Student: How does a small helical binder hold a surface where exposed aromatic rings lie among both acidic and basic side chains? The target is chicken osteoclast-stimulating factor 1, and the design is a minibinder of 66 residues with two helices.

Target sequence: MSKPPPKPAKPGQVKVFRALYTFEPRTPDELYFEEGDIIYISDMSDTNWWKGTCKGRTGLIPSNYVAEQAESIDNPLHEAAKRGNLSWLRECLDNQVGVNGLDKAGNTALYWACHGGHKDIVDVLFTQANLELNQQNKLGDTALHAAAWKGYADIVEMLLAKGARTDLKNNEKKLALDMATNAACASLLKKKQTAGTARTFK

Starting binder: DEIAKLARNLFEIMVAFDLLHEAIEKELRKKGNKEAMKELRKIYEKVEEKLEKEFDKLVEELKKAQ

In silico complex, binder last:
């Protein structure tokens, strides 16, 4: 079997899978994992044996196992954020999953954390230096729109303190303030707009 | 604005559908019922594809109504 052209994926090109069946290693170099475990594959340069990480252990995985007995997870950070799964979120970040990836609806993981009211997820995402605060999804909504719509005043306050824009309109031509579903969110957004009258929109 | 409300409602239904799928898959995984999990996955993929197509149609209609 000829050797494939060997260029490892660039950082942030990790492929993530969920094991559908327990894998029992036959050699010491192979990785053990159980049904349901998350596998982060960082090196696919060899045709038959890929290098991956599971539960902090690194080892070899047969490429045909990944093709036949594992399920691809396209947006694992988004799933962790949506579910409020802090340990999985940290694991994804530790395994170089990108923080600003967009799902099919155009959402970031930050959007899902704010939509779901997961303050602890928002705290962790805020530690990421390249975090995009103002991404607009297919509805034109930002994370701030979602927090305001869902009524999470504590998250609205966190987003405002981090510098989230208050002047972006969604596809309904609504600001996050216009989406607010309770007085606490509206009050926070009104105060920021009033206090920010010297802010430039130019 | 009826289109915008429909798109937002569909978006929220898709969120609920995703969470339901996760909960059912978790229970099937506990029981080790791999055949049921495969069938569940097939059904969810078909329904999700249909919902995504309808959502994208509403988003496009909303853009045109501008």
């Amino acid at each position: 079997m000829s050797k494939p052209p060997p260029k490892p994926a660039k950082p942030g090109q990790v492929k993530v899978f969920r094991a559908l069946y327990t894998f029992e290693p036959r050699t010491p170099d192979e990785l053990y994992f159980e049904e349901g475990d998350i596998i982060y594959i960082s090196d696919m340069s060899d045709t038959n044996w890929w290098k991956g990480t599971c539960k902090g252990r690194t080892g070899l995985i047969p490429s045909n196992y990944v093709a036949e007995q594992a399920e691809s997870i396209d947006n694992p950070l988004h799933e962790a954020a949506k579910r409020g799964n802090l340990s999985w979120l940290r694991e994804c970040l530790d395994n170089q999953v990108g923080v600003n990836g967009l799902d099919k609806a155009g959402n970031t993981a930050l959007y899902w954390a704010c939509h779901g009211g997961h303050k602890d997820i928002v705290d962790v995402l805020f530690t990421q230096a390249n975090l995009e605060l103002n991404q607009q999804n297919k509805l034109g909504d930002t994370a701030l729109h979602a927090a305001a719509w869902k009524g999470y005043a504590d998250i609205v306050e966190m987003l405002l303190a981090k510098g989230a824009r208050t002047d972006l309109k969604n596809n309904e031509k609504k600001l996050a303030l216009d989406m607010a579903t309770n007085a606490a969110c509206a009050s926070l957004l009104k105060k920021k707009q009033t206090a920010g009258t010297a802010r430039t929109f130019k | 604005d009826e289109i915008a409300k429909l798109a937002r409602n569909l978006f929220e239904i898709m969120v609920a559908f995703d969470l339901l799928h996760e909960a059912i898959e978790k229970e099937l995984r506990k029981k080790g019922n791999k055949e049921a999990m495969k069938e569940l996955r097939k059904i969810y993929e078909k329904v999700e594809e249909k919902l995504e197509k309808e959502f994208d149609k509403l988003v496009e209609e909303l853009k045109k109504a501008q």

Tutor: It has to balance covering those rings against the cost of pulling charged groups out of water. Every structure and effect on binding here comes from computation, not measurement. Each mutant is built on, and compared with, the best so far, which we call the working design.

Student: In the first helix, binder R8 lies against target L139 and W149 and forms salt bridges with target D141 and E172. Does R8V confer improved recognition of the target?

Tutor: No, predicted recognition is far worse. Valine still touches target W149 but gives up L139 and both salt bridges. The position probably needs arginine's reach and positive charge, so R8 stays.

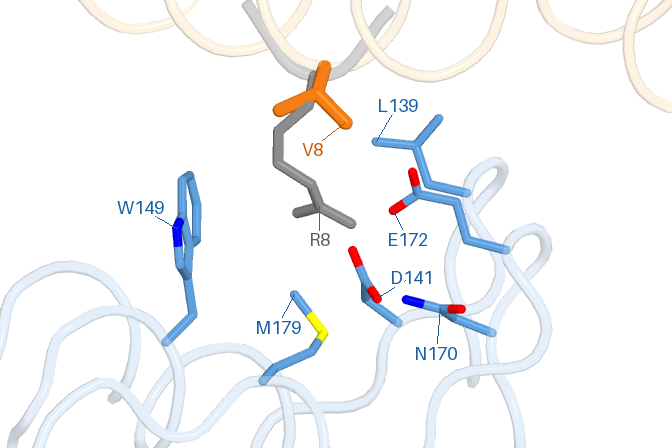
R8V near target L139, D141, W149 and E172, with the old side chain gray, the new one orange and target residues blue. Each close-up shows one of several predicted models, with close polar atoms joined by dashes; some don't hold up in repeat predictions, and the text doesn't count them.

Student: Further along that helix, binder V15 rests on target W112 and H115. Does V15I leave binding intact?

Tutor: No, it impairs predicted binding. Isoleucine keeps target W112 and loses H115. Its extra carbon may fit poorly against these rings, and we keep valine.

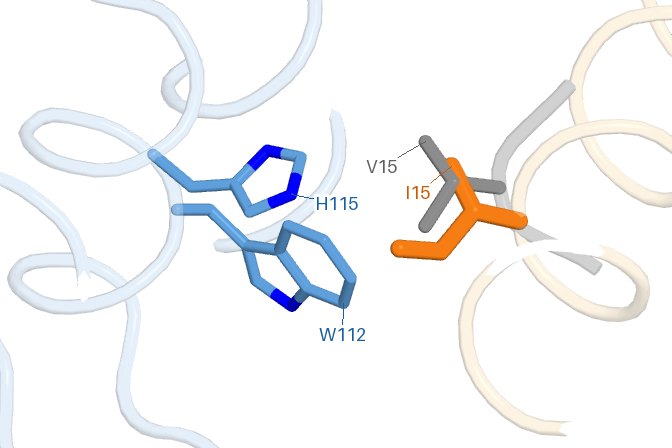
V15I beside target W112 and H115.

Student: Binder K38, in the second helix, has no steady partner on the target. Does K38V impair binding?

Tutor: No, modelled binding is left intact. Valine finds no partner either, which probably explains the indifference. The working design is unchanged.

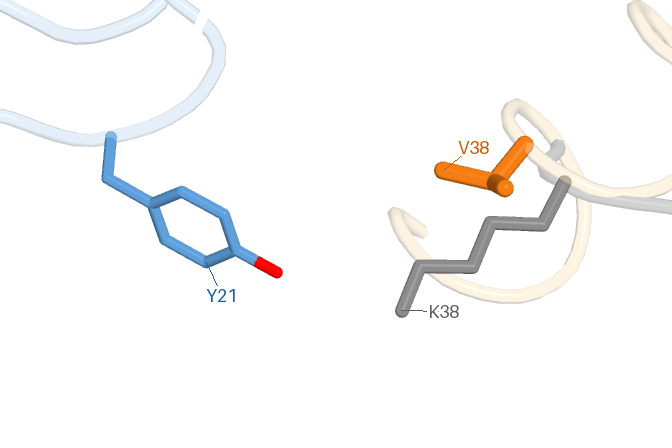
K38V with target Y21.

Student: In the first helix, binder D18 pairs with target K82, binder E22 pairs with and leans on target R83, and binder A23 has no lasting contact. Would D18E, E22D and A23I together leave binding unaffected?

Tutor: No, binding is predicted to drop. Binder E18 bridges to target K82 and R83 but sits near the acidic target E79. Binder D22 keeps its salt bridge without the packing, and I23 has no partner. Repulsion or looser packing may contribute, but no single replacement can be blamed.

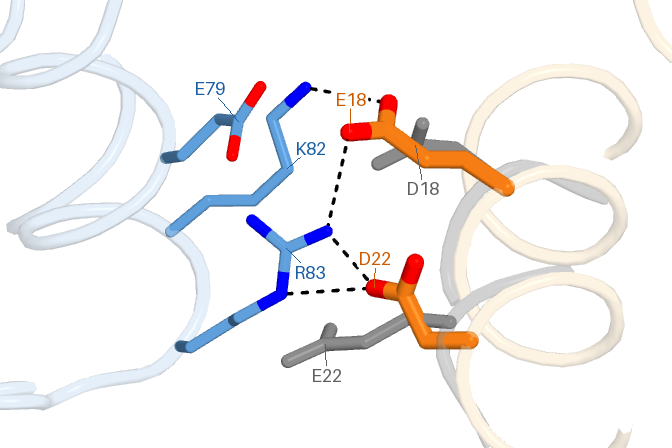
D18E and E22D near target E79, K82 and R83.

Student: Near the start of the first helix, binder A4 touches target E172. How does the A4Y mutant fare against the working design?

Tutor: It fares worse in the prediction. Tyrosine spreads over target L139, N170, N171 and E172 and hydrogen bonds to D141 and N170, but binder R8 loses both salt bridges. The ring seems to crowd out a more valuable interaction.

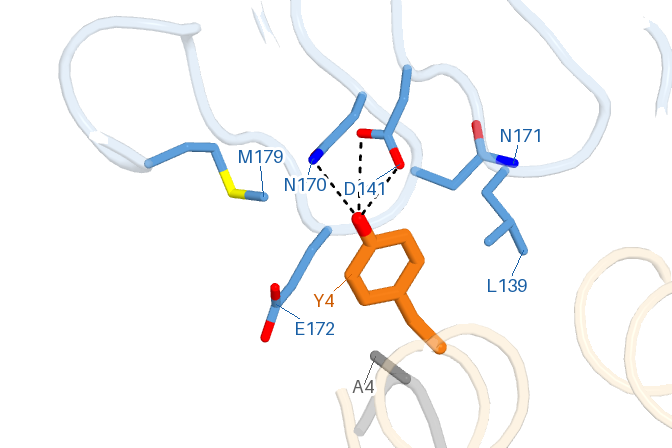
A4Y among target L139, D141, N170, N171 and E172.

Student: Binder E12, in the first helix, hydrogen bonds to target H115 and pairs with target K150. Would E12Q be worth keeping?

Tutor: Yes, predicted binding improves, and Q12 joins the working design. Glutamine gives up both polar contacts and settles against target W149. A neutral amide may be cheaper to shield from water beside that ring than a carboxylate.

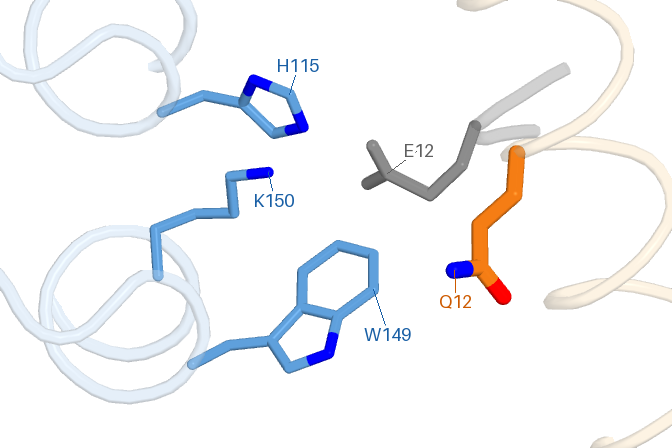
E12Q with target H115, W149 and K150.

Student: Late in the second helix, binder L62 touches target N171. Does L62V confer improved recognition?

Tutor: Yes, computed recognition improves, so V62 is carried forward. Valine still meets target N171, which binder A4 now reaches too, and binder R8 gains contact with target L139. The shorter side chain may let this end of the binder sit closer.

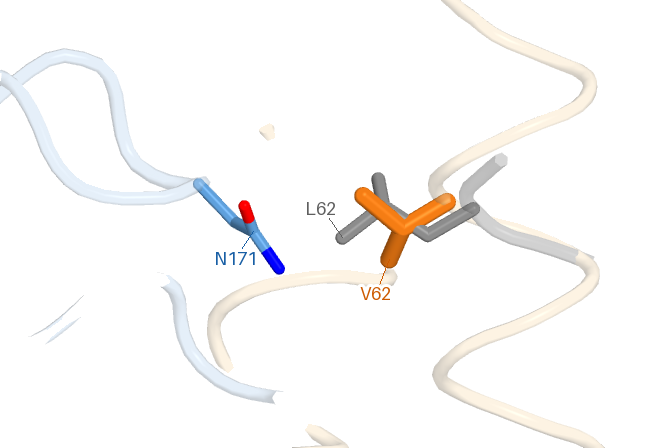
L62V beside target N171.

Student: Early in the second helix, binder K34 lies against target L20, Y21 and E35, forming a salt bridge with the last. Does K34V leave binding intact?

Tutor: Yes, predicted binding is essentially untouched. Valine retains only target Y21, but binder R29 takes up a salt bridge with target E35, perhaps compensating. K34 stays.

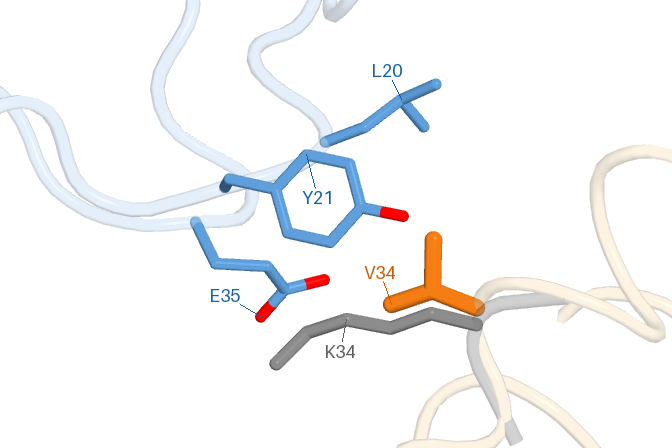
K34V near target L20, Y21 and E35.

Student: In the current working design, binder K38 rests on target L20. Does K38N impair binding?

Tutor: No, binding is expected to remain intact. Asparagine has no steady contact, so the touch on target L20 looks dispensable. As with valine here, there is no gain to adopt.

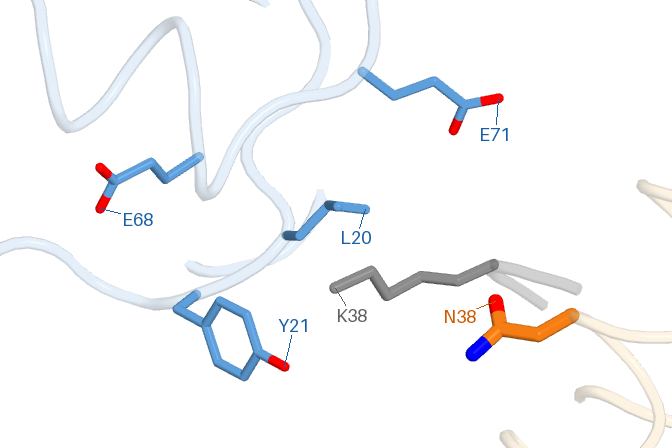
K38N with target L20, Y21, E68 and E71.

Student: Binder K5, in the first helix, only grazes target E172. Is it true that K5R would leave binding unaffected?

Tutor: Yes, it is essentially unaffected in the model. Arginine lies more fully against target E172, but may add little because binder R8 already pairs with that acid. We keep K5.

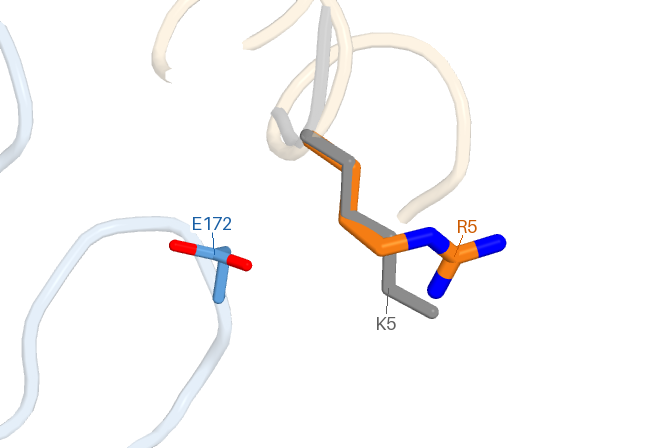
K5R beside target E172.

Student: Binder Q12 rests on target W149, binder D18 pairs with target K82, and binder V62 meets target N171. How does a mutant with Q12E, D18E and V62E fare?

Tutor: It is predicted to fare worse. Binder E12 regains target H115 and K150 while keeping W149, binder E18 holds target K82, and binder E62 scarcely reaches target N171. Undoing the favorable E12Q is a plausible cause, though the other two replacements may share in the loss.

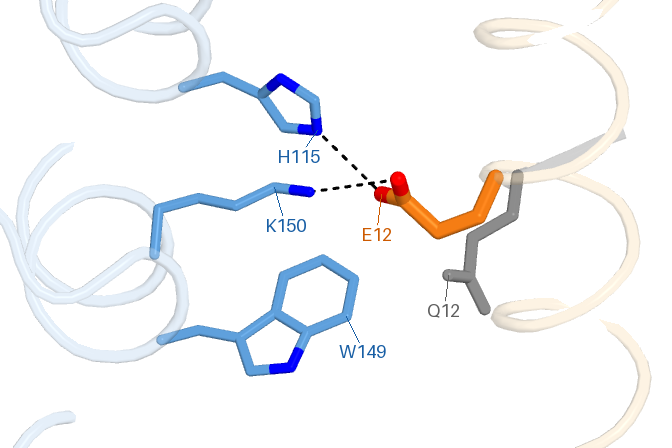
Q12E with target H115, W149 and K150.

Student: Binder E35, in the second helix, brushes target Y21. Binder V62 rests on target N171, which the binder's terminal Q66 just reaches. Would E35M, V62N and Q66T be worth keeping?

Tutor: Not especially; predicted binding barely changes. Binder M35 and T66 have no steady partners, and N62 only skims target N171. Close packing there may be optional, unless the replacements offset one another.

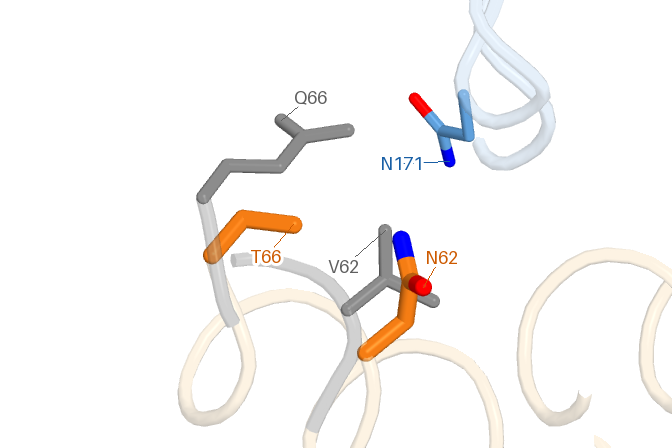
V62N and Q66T near target N171.

Student: Back in the first helix, binder L19 and A23 lack lasting contacts, while E22 leans on and pairs with target R83. Do L19D, E22Y and A23G confer improved recognition?

Tutor: Yes, modelled recognition improves, and all three enter the working design. Binder Y22 lies against target R83, binder D19 and D18 both gain salt bridges to it, and G23 has no partner. A ring with acids nearby plausibly suits arginine's flat, charged end, but the credit belongs to the set.

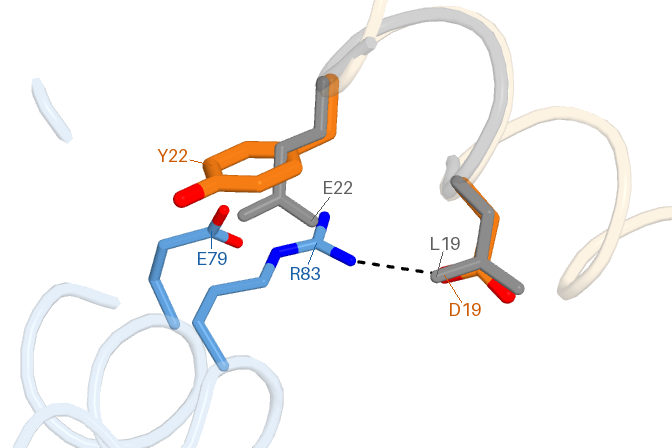
L19D and E22Y near target E79 and R83.

Student: Binder D19 now pairs with target R83. Does D19Q leave binding intact?

Tutor: Yes, computed binding is essentially untouched. Glutamine hardly reaches target R83, so this salt bridge seems unnecessary for holding the previous gain. With no improvement, D19 stays.

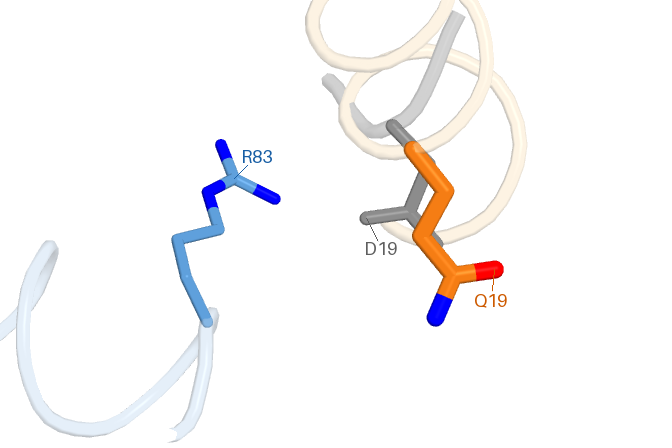
D19Q beside target R83.

Student: Binder A4 touches target N171 and E172. Binder R29, late in the first helix, pairs with target E71 near the like-charged target R18, and binder V59, in the second, rests on target K138. Do A4K, R29Q and V59E impair binding?

Tutor: Yes, predicted binding is severely impaired. Binder K4 keeps alanine's contacts and hydrogen bonds to the backbone of target N171, binder Q29 only brushes target R18 and G36, and binder E59 pairs with target K138. Meanwhile binder R8 loses target W149. A long residue at position 4 may again disturb R8, but this mutant cannot separate the causes.

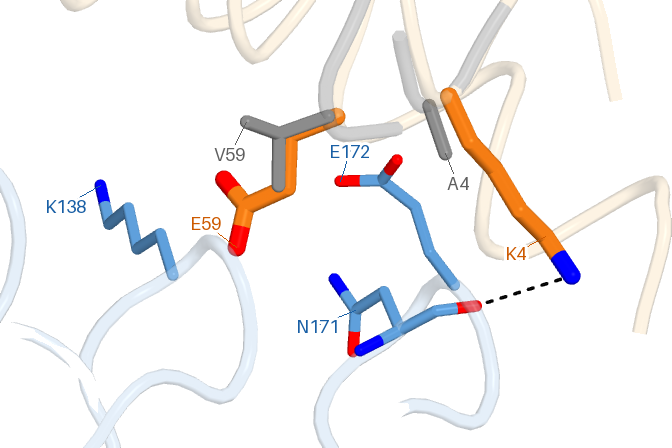
A4K and V59E with target K138, N171 and E172.

Student: In the second helix, binder R41 leans on and pairs with target E71, and hydrogen bonds to the backbone of target S72. Would R41H leave binding unaffected?

Tutor: Yes, essentially unaffected in the prediction, although histidine keeps none of those contacts. They may be worth little, or new ones may compensate, since binder R8 meets target L139 and binder Q66 meets target K173. R41 remains.

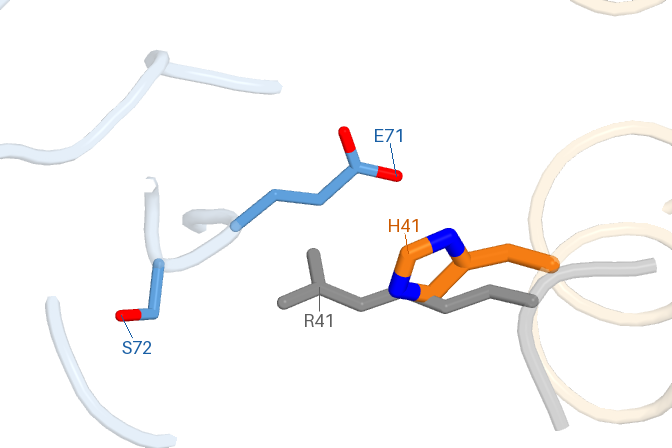
R41H near target E71 and S72.

Student: Binder V59 still rests on target K138. How does V59E fare alone?

Tutor: About equally, by prediction, so it is not adopted. Glutamate lies against target K138, this time without a salt bridge. That points toward A4K, R29Q or the combination as the source of the earlier large loss.

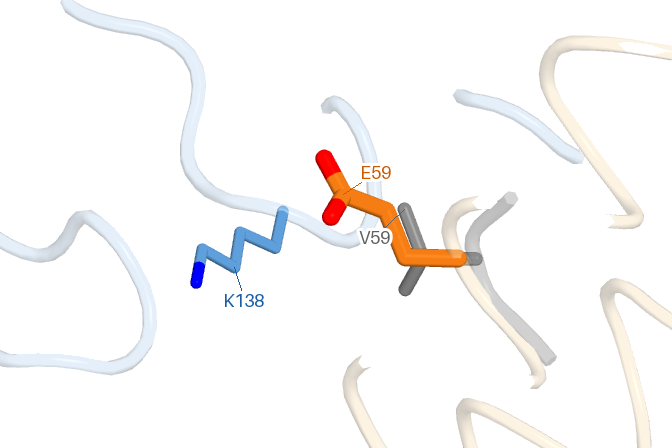
V59E beside target K138.

Student: One helical turn away, binder D56 forms a salt bridge with target K138. Would D56W be worth keeping?

Tutor: No, predicted binding declines slightly. Tryptophan lies against target K138 but cannot pair with its charge, and binder R8 loses target W149. Either change could account for the small cost.

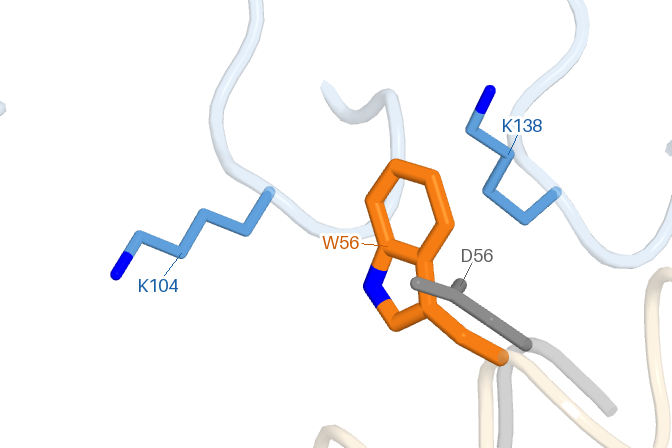
D56W with target K104 and K138.

Student: Which design comes out best overall?

Tutor: The one carrying E12Q, L19D, E22Y, A23G and L62V. Its predicted binding is far better than the starting binder's, and its interface is modelled with confidence.

Final binder: DEIAKLARNLFQIMVAFDDLHYGIEKELRKKGNKEAMKELRKIYEKVEEKLEKEFDKLVEEVKKAQ

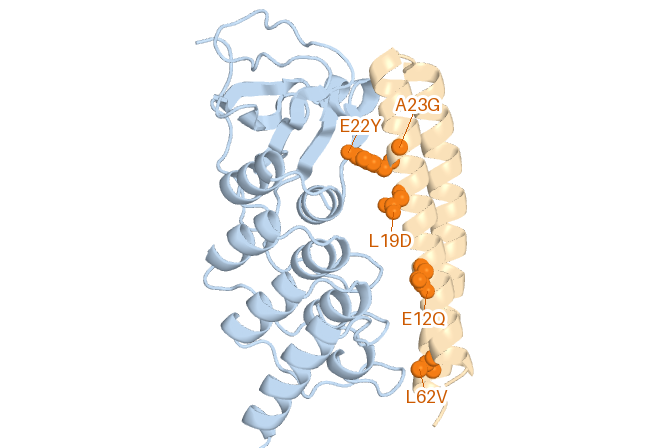
The whole final complex, with the target pale blue, the binder pale orange and side chains that differ from the start as orange spheres.

Student: So what does this target want from a binder?

Tutor: The predictions favor a first helix with a long, positive R8 reaching target D141 and E172, a neutral Q12 against target W149, and a compact V15 on target W112. Binder F11 covers target A105, Y111, W112 and L139, and binder F55 covers target A105, K138 and L139, though no mutant tests either ring.

Around target K82 and R83, they favor binder D18 with the set of D19, Y22 and G23, in which glutamine serves about as well at 19. On the second helix they favor valine over leucine at 62 and, slightly, aspartate over tryptophan at 56. Binder positions 5, 34, 38, 41 and 59 tolerate the single replacements tried.

They argue against trading binder R8 for a short nonpolar residue, enlarging V15, or placing a bulky side chain at position 4, where added contacts appear to come at R8's expense.